Recognition of a Flavobacteriaceae glutaredoxin domain by an antibody Fv

The target is a glutaredoxin domain-containing protein from Flavobacteriaceae, with this sequence: MKKSTAIILFLMLCLGQQLSAQQNQSKTTPVSEKKVMIVYGSDECHHCTDTKKYLKENNIEFVFYDIDKNQEALKEMLFKLKNANISLNNLSIPVIDKQGVIFTNDIPFEAFLKKLN

The binder begins as this antibody Fv: VH: QVQLVQSGAEVKKPGASVKVSCKASGYFFEVYSMHWVRQAPGQGLEWVGWINPIDDETFYAQKFRGRVTMTRDTSISTAYMELSRLRSDDTAVYYCARQNRFSSPKYAALGPWGRGTLVTVSS VL: QAVLTQPPSVSGAPGQRVTISCTGSSSNSVNLDYVHWYQQLPGTAPKLLIYEVKYRPSGVPDRFSGSKSGTSASLAITGLQAEDEADYYCQSFDSSLDELVFGGGTQLTVL

The predicted pose of the binder on its target:
């Protein structure tokens, strides 16, 4: 088994414990609405800032998490990548959660931006 | 705050080996590549190689292949560079430096940097 | 033969503008979209100054800027200050060597 898999399993255990504790604290789940797009990236990453600019210019609602500053967002991103069977080797940010569909900046950037629509 | 704390200076004889450590804190050690760069006295920067702690994947500059080994211990967030069969021209400051963002190691900009470890090779 | 060529030295007076070039080989083995710049003050580790041609990490003053044209990248320092006296390195990836490569460095003297 690759060492990347061992790291993912360790992070999944930590995320699972944190998720369970958070769910226990918030037993009343609000009525679900359409999920807002989530962008995982970094303010030091120009493709991430260009992605935010594109979304704003096209009036697409989103939440941005800087994974270099927010460890909980980083853990959440890694969990979603694992569940989507997306390899962490040579991973490129930003990572997008478009209403449960997870994809990364792994194609030519203009084509990547078109997937945000 | 991201910190990279390197092991102390070493004096070695030709033919010996040296293992330099780089202890990381303030970020998820496992997901960012670590690079090693050396600088001989009065000389420029020379890239030695990188290690990706996720899967222990390494890549070494051709000049060092067969003499350098990069490893890590994720339990203590520490990267290592071992250089064997030392020669006097291996005398240098050896830096560890993290890739600056979560991406491919080959296109990485490097930062933050450790303060460096002086390795002196003399008979 | 250097893959990335920098002038060995440049100088300027306080308040002036200086530039430092970083020229790739004519073989196009270096993609200058991934040129990065480092400042090394005397006796210290290098510090990332500019990444991917023109982007500044947090904490780097805007008087440092970068650009590229053709096979060359350039670091510009405006409003030159005594504390800018340092060695400056460019760095990129060379696809023919399959290695990260540094320029030879440029010693900046502030007169």
């Amino acid at each position: 088994m690759k060492k990347s898999t061992a790291i993912i399993l360790f992070l999944m255990l930590c995320l699972g414990q944190q998720l369970s504790a958070q769910q226990n604290q918030s037993k009343t789940t609000p009525v679900s609405e359409k999920k807002v797009m989530i962008v995982y990236g970094s303010d030091e990453c120009h493709h991430c800032t260009d992605t935010k600019k594109y979304l704003k210019e096209n009036n697409i609602e989103f939440v941005f998490y800087d994974i270099d500053k927010n460890q909980e967002a980083l853990k959440e991103m890694l969990f979603k990548l694992k569940n989507a069977n997306i390899s962490l080797n040579n991973l490129s940010i930003p990572v997008i959660d478009k209403q449960g569909v997870i994809f990364t900046n792994d194609i030519p950037f203009e084509a990547f931006l078109k997937k945000l629509n | 705050q991201v910190q990279l704390v390197q092991s102390g200076a070493e004096v070695k004889k030709p033919g010996a080996s040296v293992k330099v450590s780089c202890k990381a804190s303030g970020y998820f050690f496992e997901v960012y590549s670590m690079h090693w760069v050396r600088q001989a006295p009065g000389q420029g920067l020379e890239w030695v190689g990188w290690i990706n702690p996720i899967d222990d994947e390494t890549f070494y500059a051709q000049k060092f292949r067969g003499r350098v080994t990069m490893t890590r211990d994720t339990s203590i967030s520490t990267a290592y560079m071992e250089l064997s069969r030392l020669r006097s021209d291996d005398t240098a400051v050896y830096y560890c430096a993290r890739q600056n963002r979560f991406s491919s190691p080959k296109y990485a900009a490097l930062g933050p940097w450790g303060r460096g470890t002086l390795v002196t090779v003399s008979s | 033969q250097a893959v990335l060529t920098q002038p060995p030295s440049v100088s300027g007076a306080p308040g002036q503008r200086v530039t430092i070039s970083c020229t790739g080989s004519s073989s196009n083995s270096v993609n200058l979209d991934y040129v990065h710049w480092y400042q090394q003050l005397p006796g210290t580790a290098p510090k990332l100054l500019i990444y991917e041609v023109k982007y500044r990490p947090s904490g780097v003053p805007d008087r440092f800027s970068g650009s590229k044209s053709g096979t060359s990248a350039s670091l510009a320092i405006t409003g030159l200050q005594a504390e800018d006296e340092a060695d400056y390195y460019c760095q990129s990836f060379d696809s023919s060597l399959d290695e990260l490569v540094f320029g030879g460095g440029t010693q900046l003297t502030v007169l």

The site includes Glu44 to His46, Ile67 and Asp68, a helix bearing Leu74, and a loop from Leu88 to Ile93. Binder residues are marked HC (heavy chain) or LC (light chain) and numbered sequentially along each chain; unmarked residues are the target's. All structures and effects on binding are computed predictions, not measurements.

1. The first mutant combines HC D55S and LC Y55N. HC Asp55 grazes Asn89, and LC Tyr55 rests against His46. The prediction is a loss in affinity, so the starting design stays. No reliable pose emerges, but a small amide may be a poor substitute for a ring against histidine.

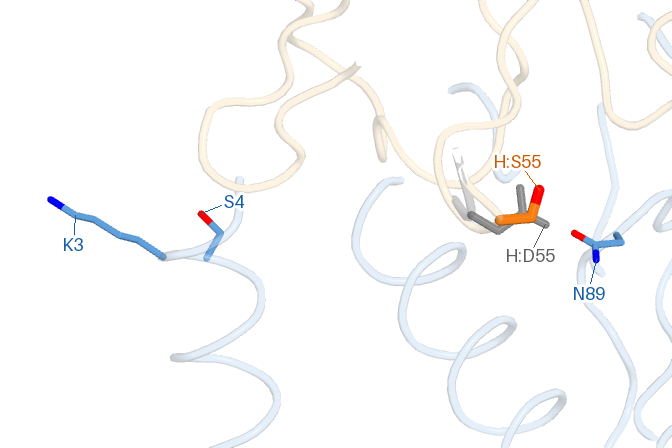
HC D55S is shown near Asn89, with the old side chain gray, the new one orange and target residues blue. Throughout, dashed lines are the polar contacts of just the one model drawn; the text follows the consensus of the predictions, so the two can differ.

2. The swaps are HC F28L, R101Y and S104Y with LC P57L. HC Phe28 contacts Gln71, Leu74 and Lys75, and HC Arg101 meets Cys45; HC Ser104 brushes Asn90 and Leu91, as LC Pro57 does Glu44. The mutant shows improved predicted binding and is carried forward. In a shifted pose, HC Leu28 meets Leu74 and Leu78, HC Tyr101 covers Ile67 and Ile93, and HC Tyr104 reaches His47, while LC Leu57 still only brushes Glu44. Better nonpolar matching may explain the gain, though no swap is isolated.

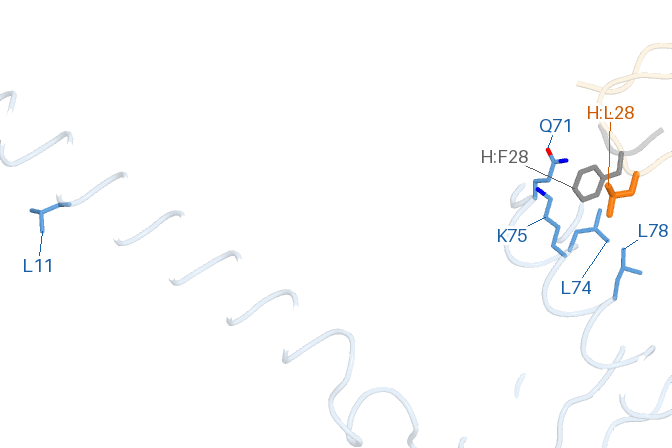
HC F28L is shown with Gln71, Leu74, Lys75 and Leu78.

3. HC I54F and F102D accompany LC Y55L and S58H. The old residues respectively contact Leu88, Glu44, His46 and, through hydrogen bonds, Glu44 again. In the model, the combination seems to hurt binding. It yields no dependable pose; aspartate may repel Glu44 just as the light chain gives up its contacts.

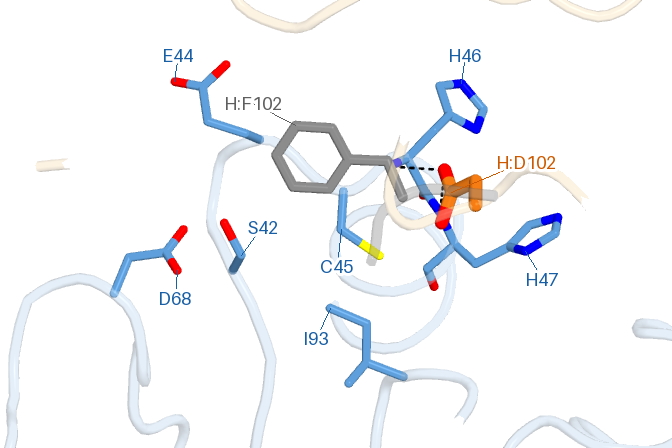
HC F102D is shown with Glu44, Cys45 and Asp68.

4. This mutant carries HC N52T, E57S, Q99H and F102K. HC Asn52 hydrogen-bonds to Asn89, which HC Glu57 grazes; HC Gln99 has no stable partner, and HC Phe102 lies against Glu44. Next to the best design so far, it is predicted to bind worse. HC Lys102 forms a salt bridge with Glu44, but HC Thr52 touches Asn89 without bonding, and the other new residues make no lasting contact. The charge pair apparently cannot repay what is lost.

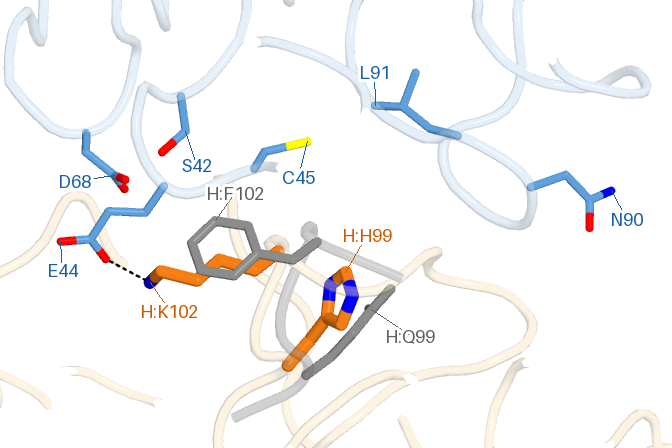
HC F102K and Q99H are shown with Glu44, Asp68 and Asn90.

5. HC D55E, Y101F, F102L and Y104S alter, in order, a hydrogen bond to Asn89 and contacts with the Ile67/Ile93 pair, Glu44 and His47. Computed affinity is about unchanged, and the swaps are not kept. HC Glu55 touches Asn89, HC Phe101 meets Cys45, and HC Ser104 skims Asn90 and Leu91. HC Leu102 settles on Leu91 and Ile93, with a backbone hydrogen bond to the latter, perhaps offsetting the lost packing.

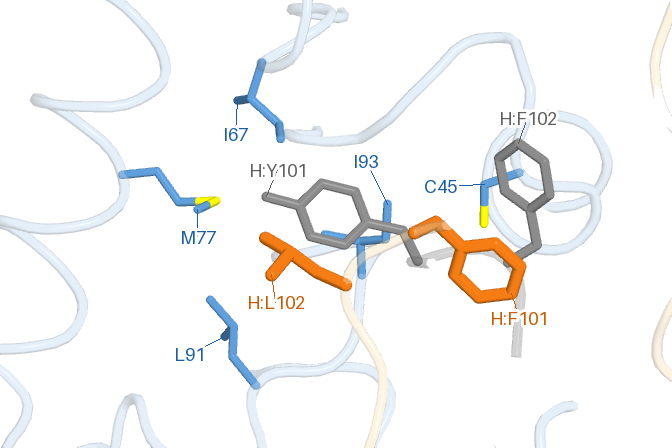
HC F102L and Y101F are shown with Cys45, Leu91 and Ile93, the old binder overlaid on the new pose.

6. HC D55E now pairs with HC Y101E. HC Asp55 bonds to Asn89, and HC Tyr101 covers Ile67 and Ile93. The mutant shows reduced predicted binding, with no trustworthy pose. A carboxylate against isoleucines is the likelier cause, since burying charge is costly and mutant 5 tolerates HC Glu55.

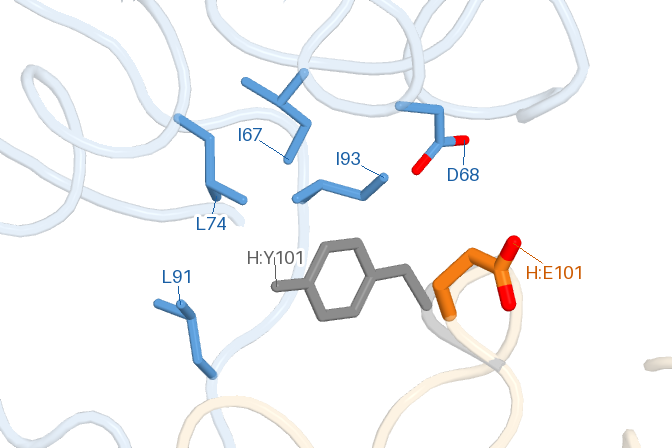
HC Y101E is shown with Ile67, Asp68 and Ile93.

7. HC S33N and Y104F join LC Y51T and S58R. HC Ser33 has no regular contact, and HC Tyr104 meets His47. LC Tyr51 hydrogen-bonds to the backbone of Glu44 and His46, and LC Ser58 to Glu44. Together the swaps seem not to matter for modelled binding and are set aside. The pose shifts: HC Asn33 grazes Asn90, HC Phe104 meets Asp106, Ile107 and Pro108, LC Thr51 bonds to His46, and LC Arg58 forms a salt bridge with Glu44. New contacts plausibly balance old ones.

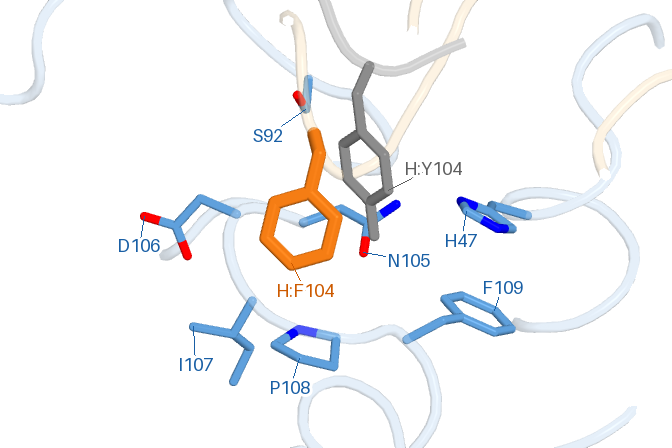
HC Y104F is shown with His47, Asp106, Ile107 and Pro108.

8. HC N52A and Y101E replace the amide bonded to Asn89 and the ring on Ile67 and Ile93. This mutant is expected to bind far worse than the best design so far. No pose is reliable, but the steeper fall than in mutant 6 suggests that losing the amide adds to the cost of misplaced charge.

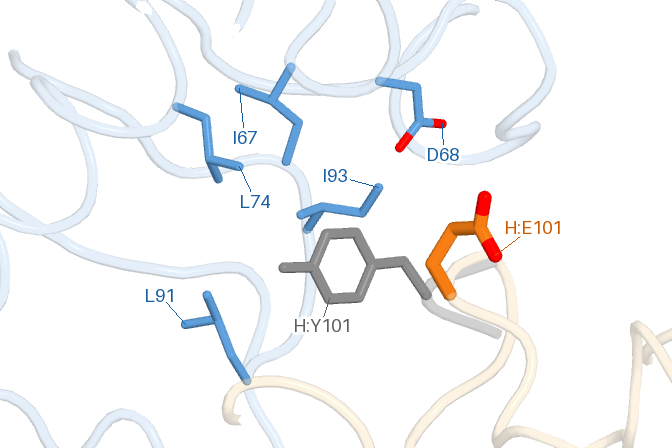
HC Y101E is shown with Ile67, Leu74, Leu91 and Ile93.

9. HC Y104F comes with LC E52K, Y55V and S58Y. HC Tyr104 touches His47, LC Glu52 bonds to His46, LC Tyr55 leans on that histidine, and LC Ser58 bonds to Glu44. The prediction is a large loss in affinity, without a settled pose. Since mutant 7 tolerates HC Phe104, disruption around Glu44 and His46 seems the likelier cause.

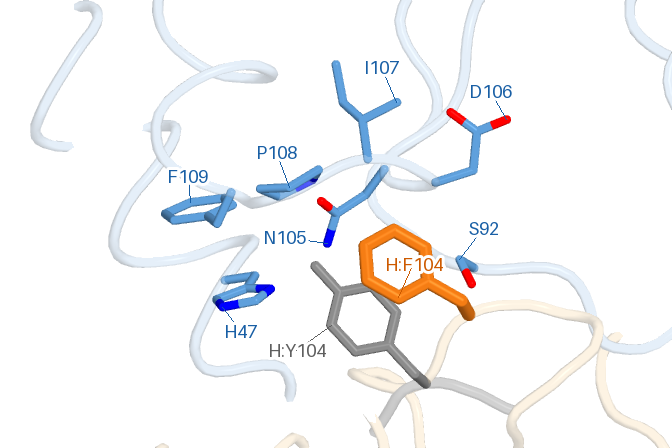
HC Y104F is shown with His47, Ser92 and Asn105.

10. HC Y104R and LC Y51F change the tyrosine on His47 and the one bonded to the backbone of Glu44 and His46. The mutant shows reduced binding in the model. HC Arg104 contacts Asn90 and bonds to Ser92, while LC Phe51 simply rests on Glu44. The missing light-chain hydroxyl may matter here, with no replacement bond like that in mutant 7.

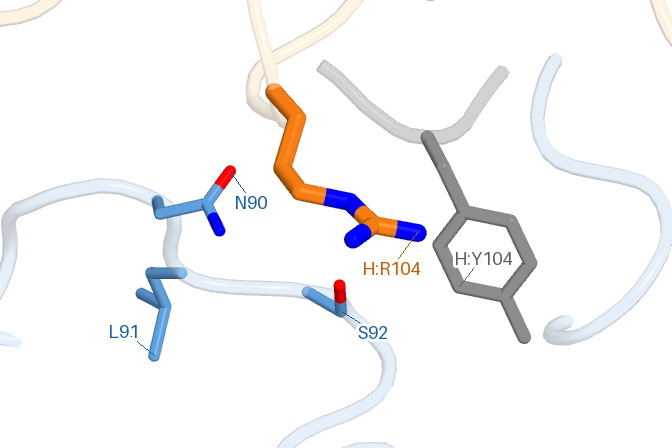
HC Y104R is shown with Asn90, Leu91 and Ser92, the old binder overlaid on the new pose.

11. HC N52Y, I54W and D55S accompany LC Y55T. HC Asn52 and HC Asp55 bond to Asn89, HC Ile54 touches Leu88, and LC Tyr55 touches His46. The set seems to hurt predicted binding badly. No credible pose results; bulky rings may crowd the target loop while His46 loses its aromatic neighbour.

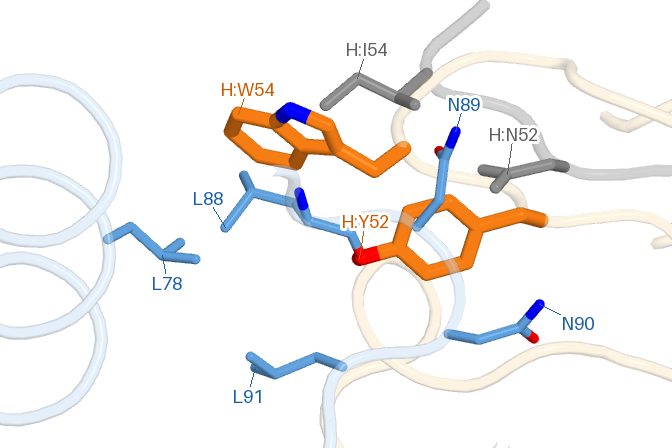
HC N52Y and I54W are shown with Leu88, Asn89 and Asn90.

12. The swaps are HC F102Y and P105T. HC Phe102 lies against Glu44, and HC Pro105 against Asn90 and Ser92. The mutant is predicted to bind better than the best design so far and replaces it. HC Tyr102 spans Glu44 and Cys45, HC Thr105 touches Asn90 and bonds to the Leu91 backbone, and HC Glu57 gains a bond to Asn89. Unlike proline, threonine can donate hydrogen bonds, a plausible benefit, though either swap may contribute.

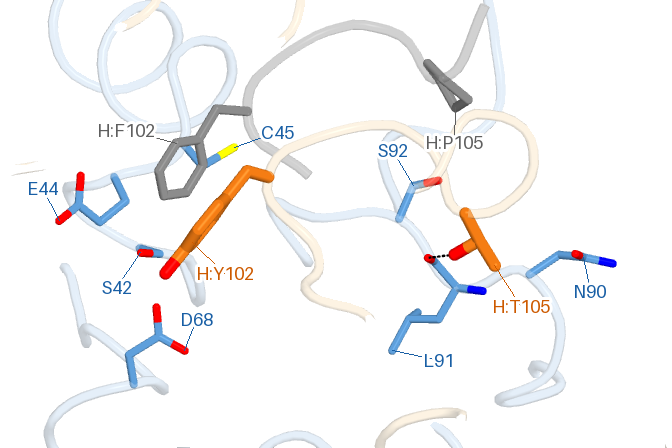
HC F102Y and P105T are shown with Glu44, Cys45, Asn90 and Leu91.

13. HC E30K, D55T and Y104T join LC E52T. HC Glu30 touches Ser4, and HC Tyr104 now meets His47, Ser92 and Asn105; HC Asp55 bonds to Asn89, and LC Glu52 to His46. Computed affinity falls sharply. Losing the acidic partners of Asn89 and His46 may be responsible, but no dependable pose confirms this.

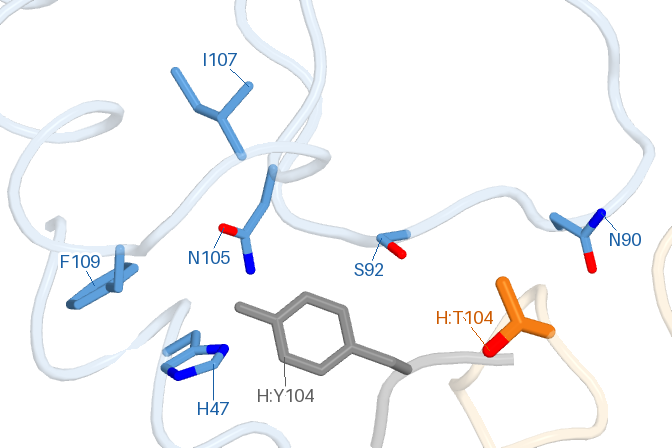
HC Y104T is shown with His47, Ser92 and Asn105, the mutant overlaid on the earlier pose.

14. HC V31A and Y104T shorten a side chain on Leu78 and another on His47, Ser92 and Asn105. The mutant shows greatly improved predicted binding, and both swaps are kept. HC Ala31 and HC Tyr32 settle against Leu74. HC Thr104 hydrogen-bonds to Asn90, Ser92 and the Leu91 backbone, while HC Thr105 gains a bond to the Leu88 backbone. Smaller residues may allow a closer fit, although their separate shares are unknown.

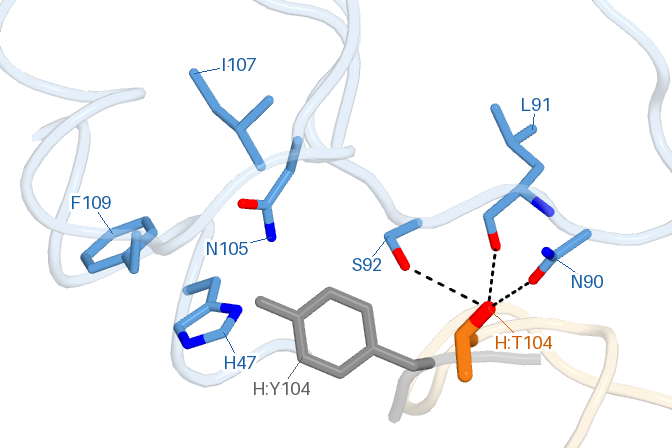
HC Y104T is shown with Asn90, Leu91 and Ser92.

15. HC K106P and L110F replace a lysine lying on Asn90 and a leucine with no lasting target contact. The pair seems to hurt modelled binding. Neither new residue holds the target, and despite new bonds to Ile93 and Asp68, HC Tyr101 leaves Ile67 and the binder's threonines lose bonds to Ser92 and Leu88. Proline may distort CDR-H3.

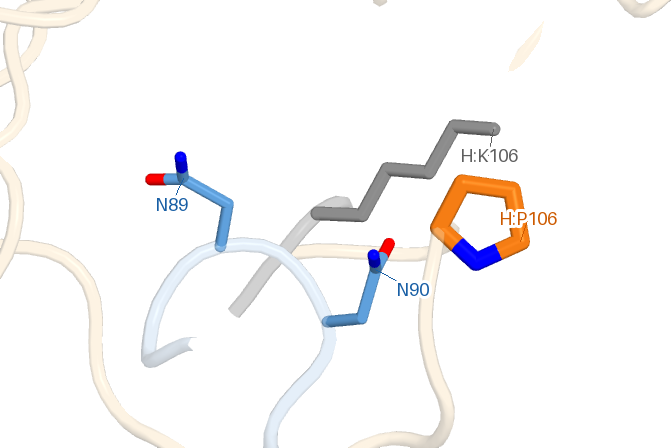
HC K106P is shown with Asn89 and Asn90.

16. HC E30D and D56G change residues that have no persistent target contact. Next to the best design so far, the mutant is expected to bind worse. The new residues also stay clear of the target, yet HC Asn52 loses its bond to Asn89. The effect looks indirect, perhaps through glycine loosening CDR-H2.

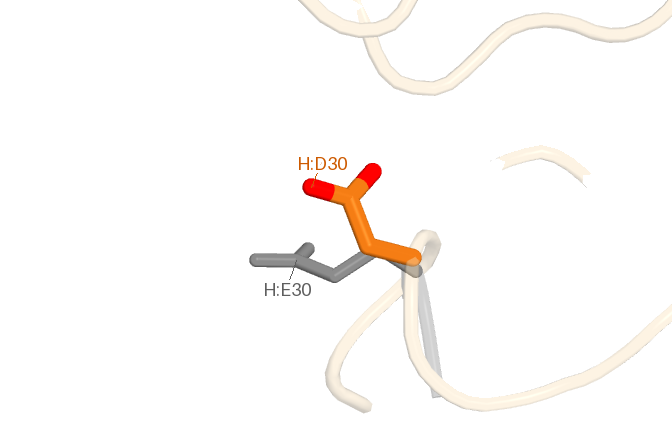
HC E30D is shown, with no target residue near enough to draw.

The best design overall is mutant 14, predicted to bind far better than the start, with a confidently modelled interface. Relative to the start it carries HC F28L, V31A, R101Y, F102Y, S104T and P105T, plus LC P57L.

Its sequence is: VH: QVQLVQSGAEVKKPGASVKVSCKASGYLFEAYSMHWVRQAPGQGLEWVGWINPIDDETFYAQKFRGRVTMTRDTSISTAYMELSRLRSDDTAVYYCARQNYYSTTKYAALGPWGRGTLVTVSS VL: QAVLTQPPSVSGAPGQRVTISCTGSSSNSVNLDYVHWYQQLPGTAPKLLIYEVKYRLSGVPDRFSGSKSGTSASLAITGLQAEDEADYYCQSFDSSLDELVFGGGTQLTVL

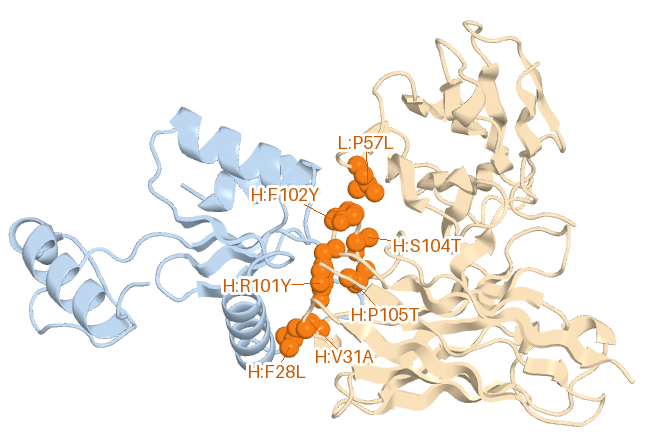
The final complex shows the target in pale blue, the binder in pale orange and the changed side chains as orange spheres.

For the target's nonpolar surface, the predictions favor HC Tyr101 over Ile67, Leu91 and Ile93, and compact HC Leu28 and HC Ala31 against Leu74, beside HC Tyr32, which also bonds to Asp68. Along Leu88 to Ser92 they favor hydrogen-bonding partners: small threonines at HC 104 and 105, with HC Asn52 and HC Glu57 at Asn89. Around Glu44 and His46 they favor the rings of HC Tyr102, LC Tyr51 and LC Tyr55, supported by hydrogen bonds from LC Glu52 and LC Ser58.

Because the swaps come in groups, the cautions are inferences. The predictions disfavor acid at HC 101, either charge at HC 102, bulky rings at HC 52 and 54, loss of the ring at LC 55, and proline at HC 106 or glycine at HC 56, where they may disturb neighbouring contacts.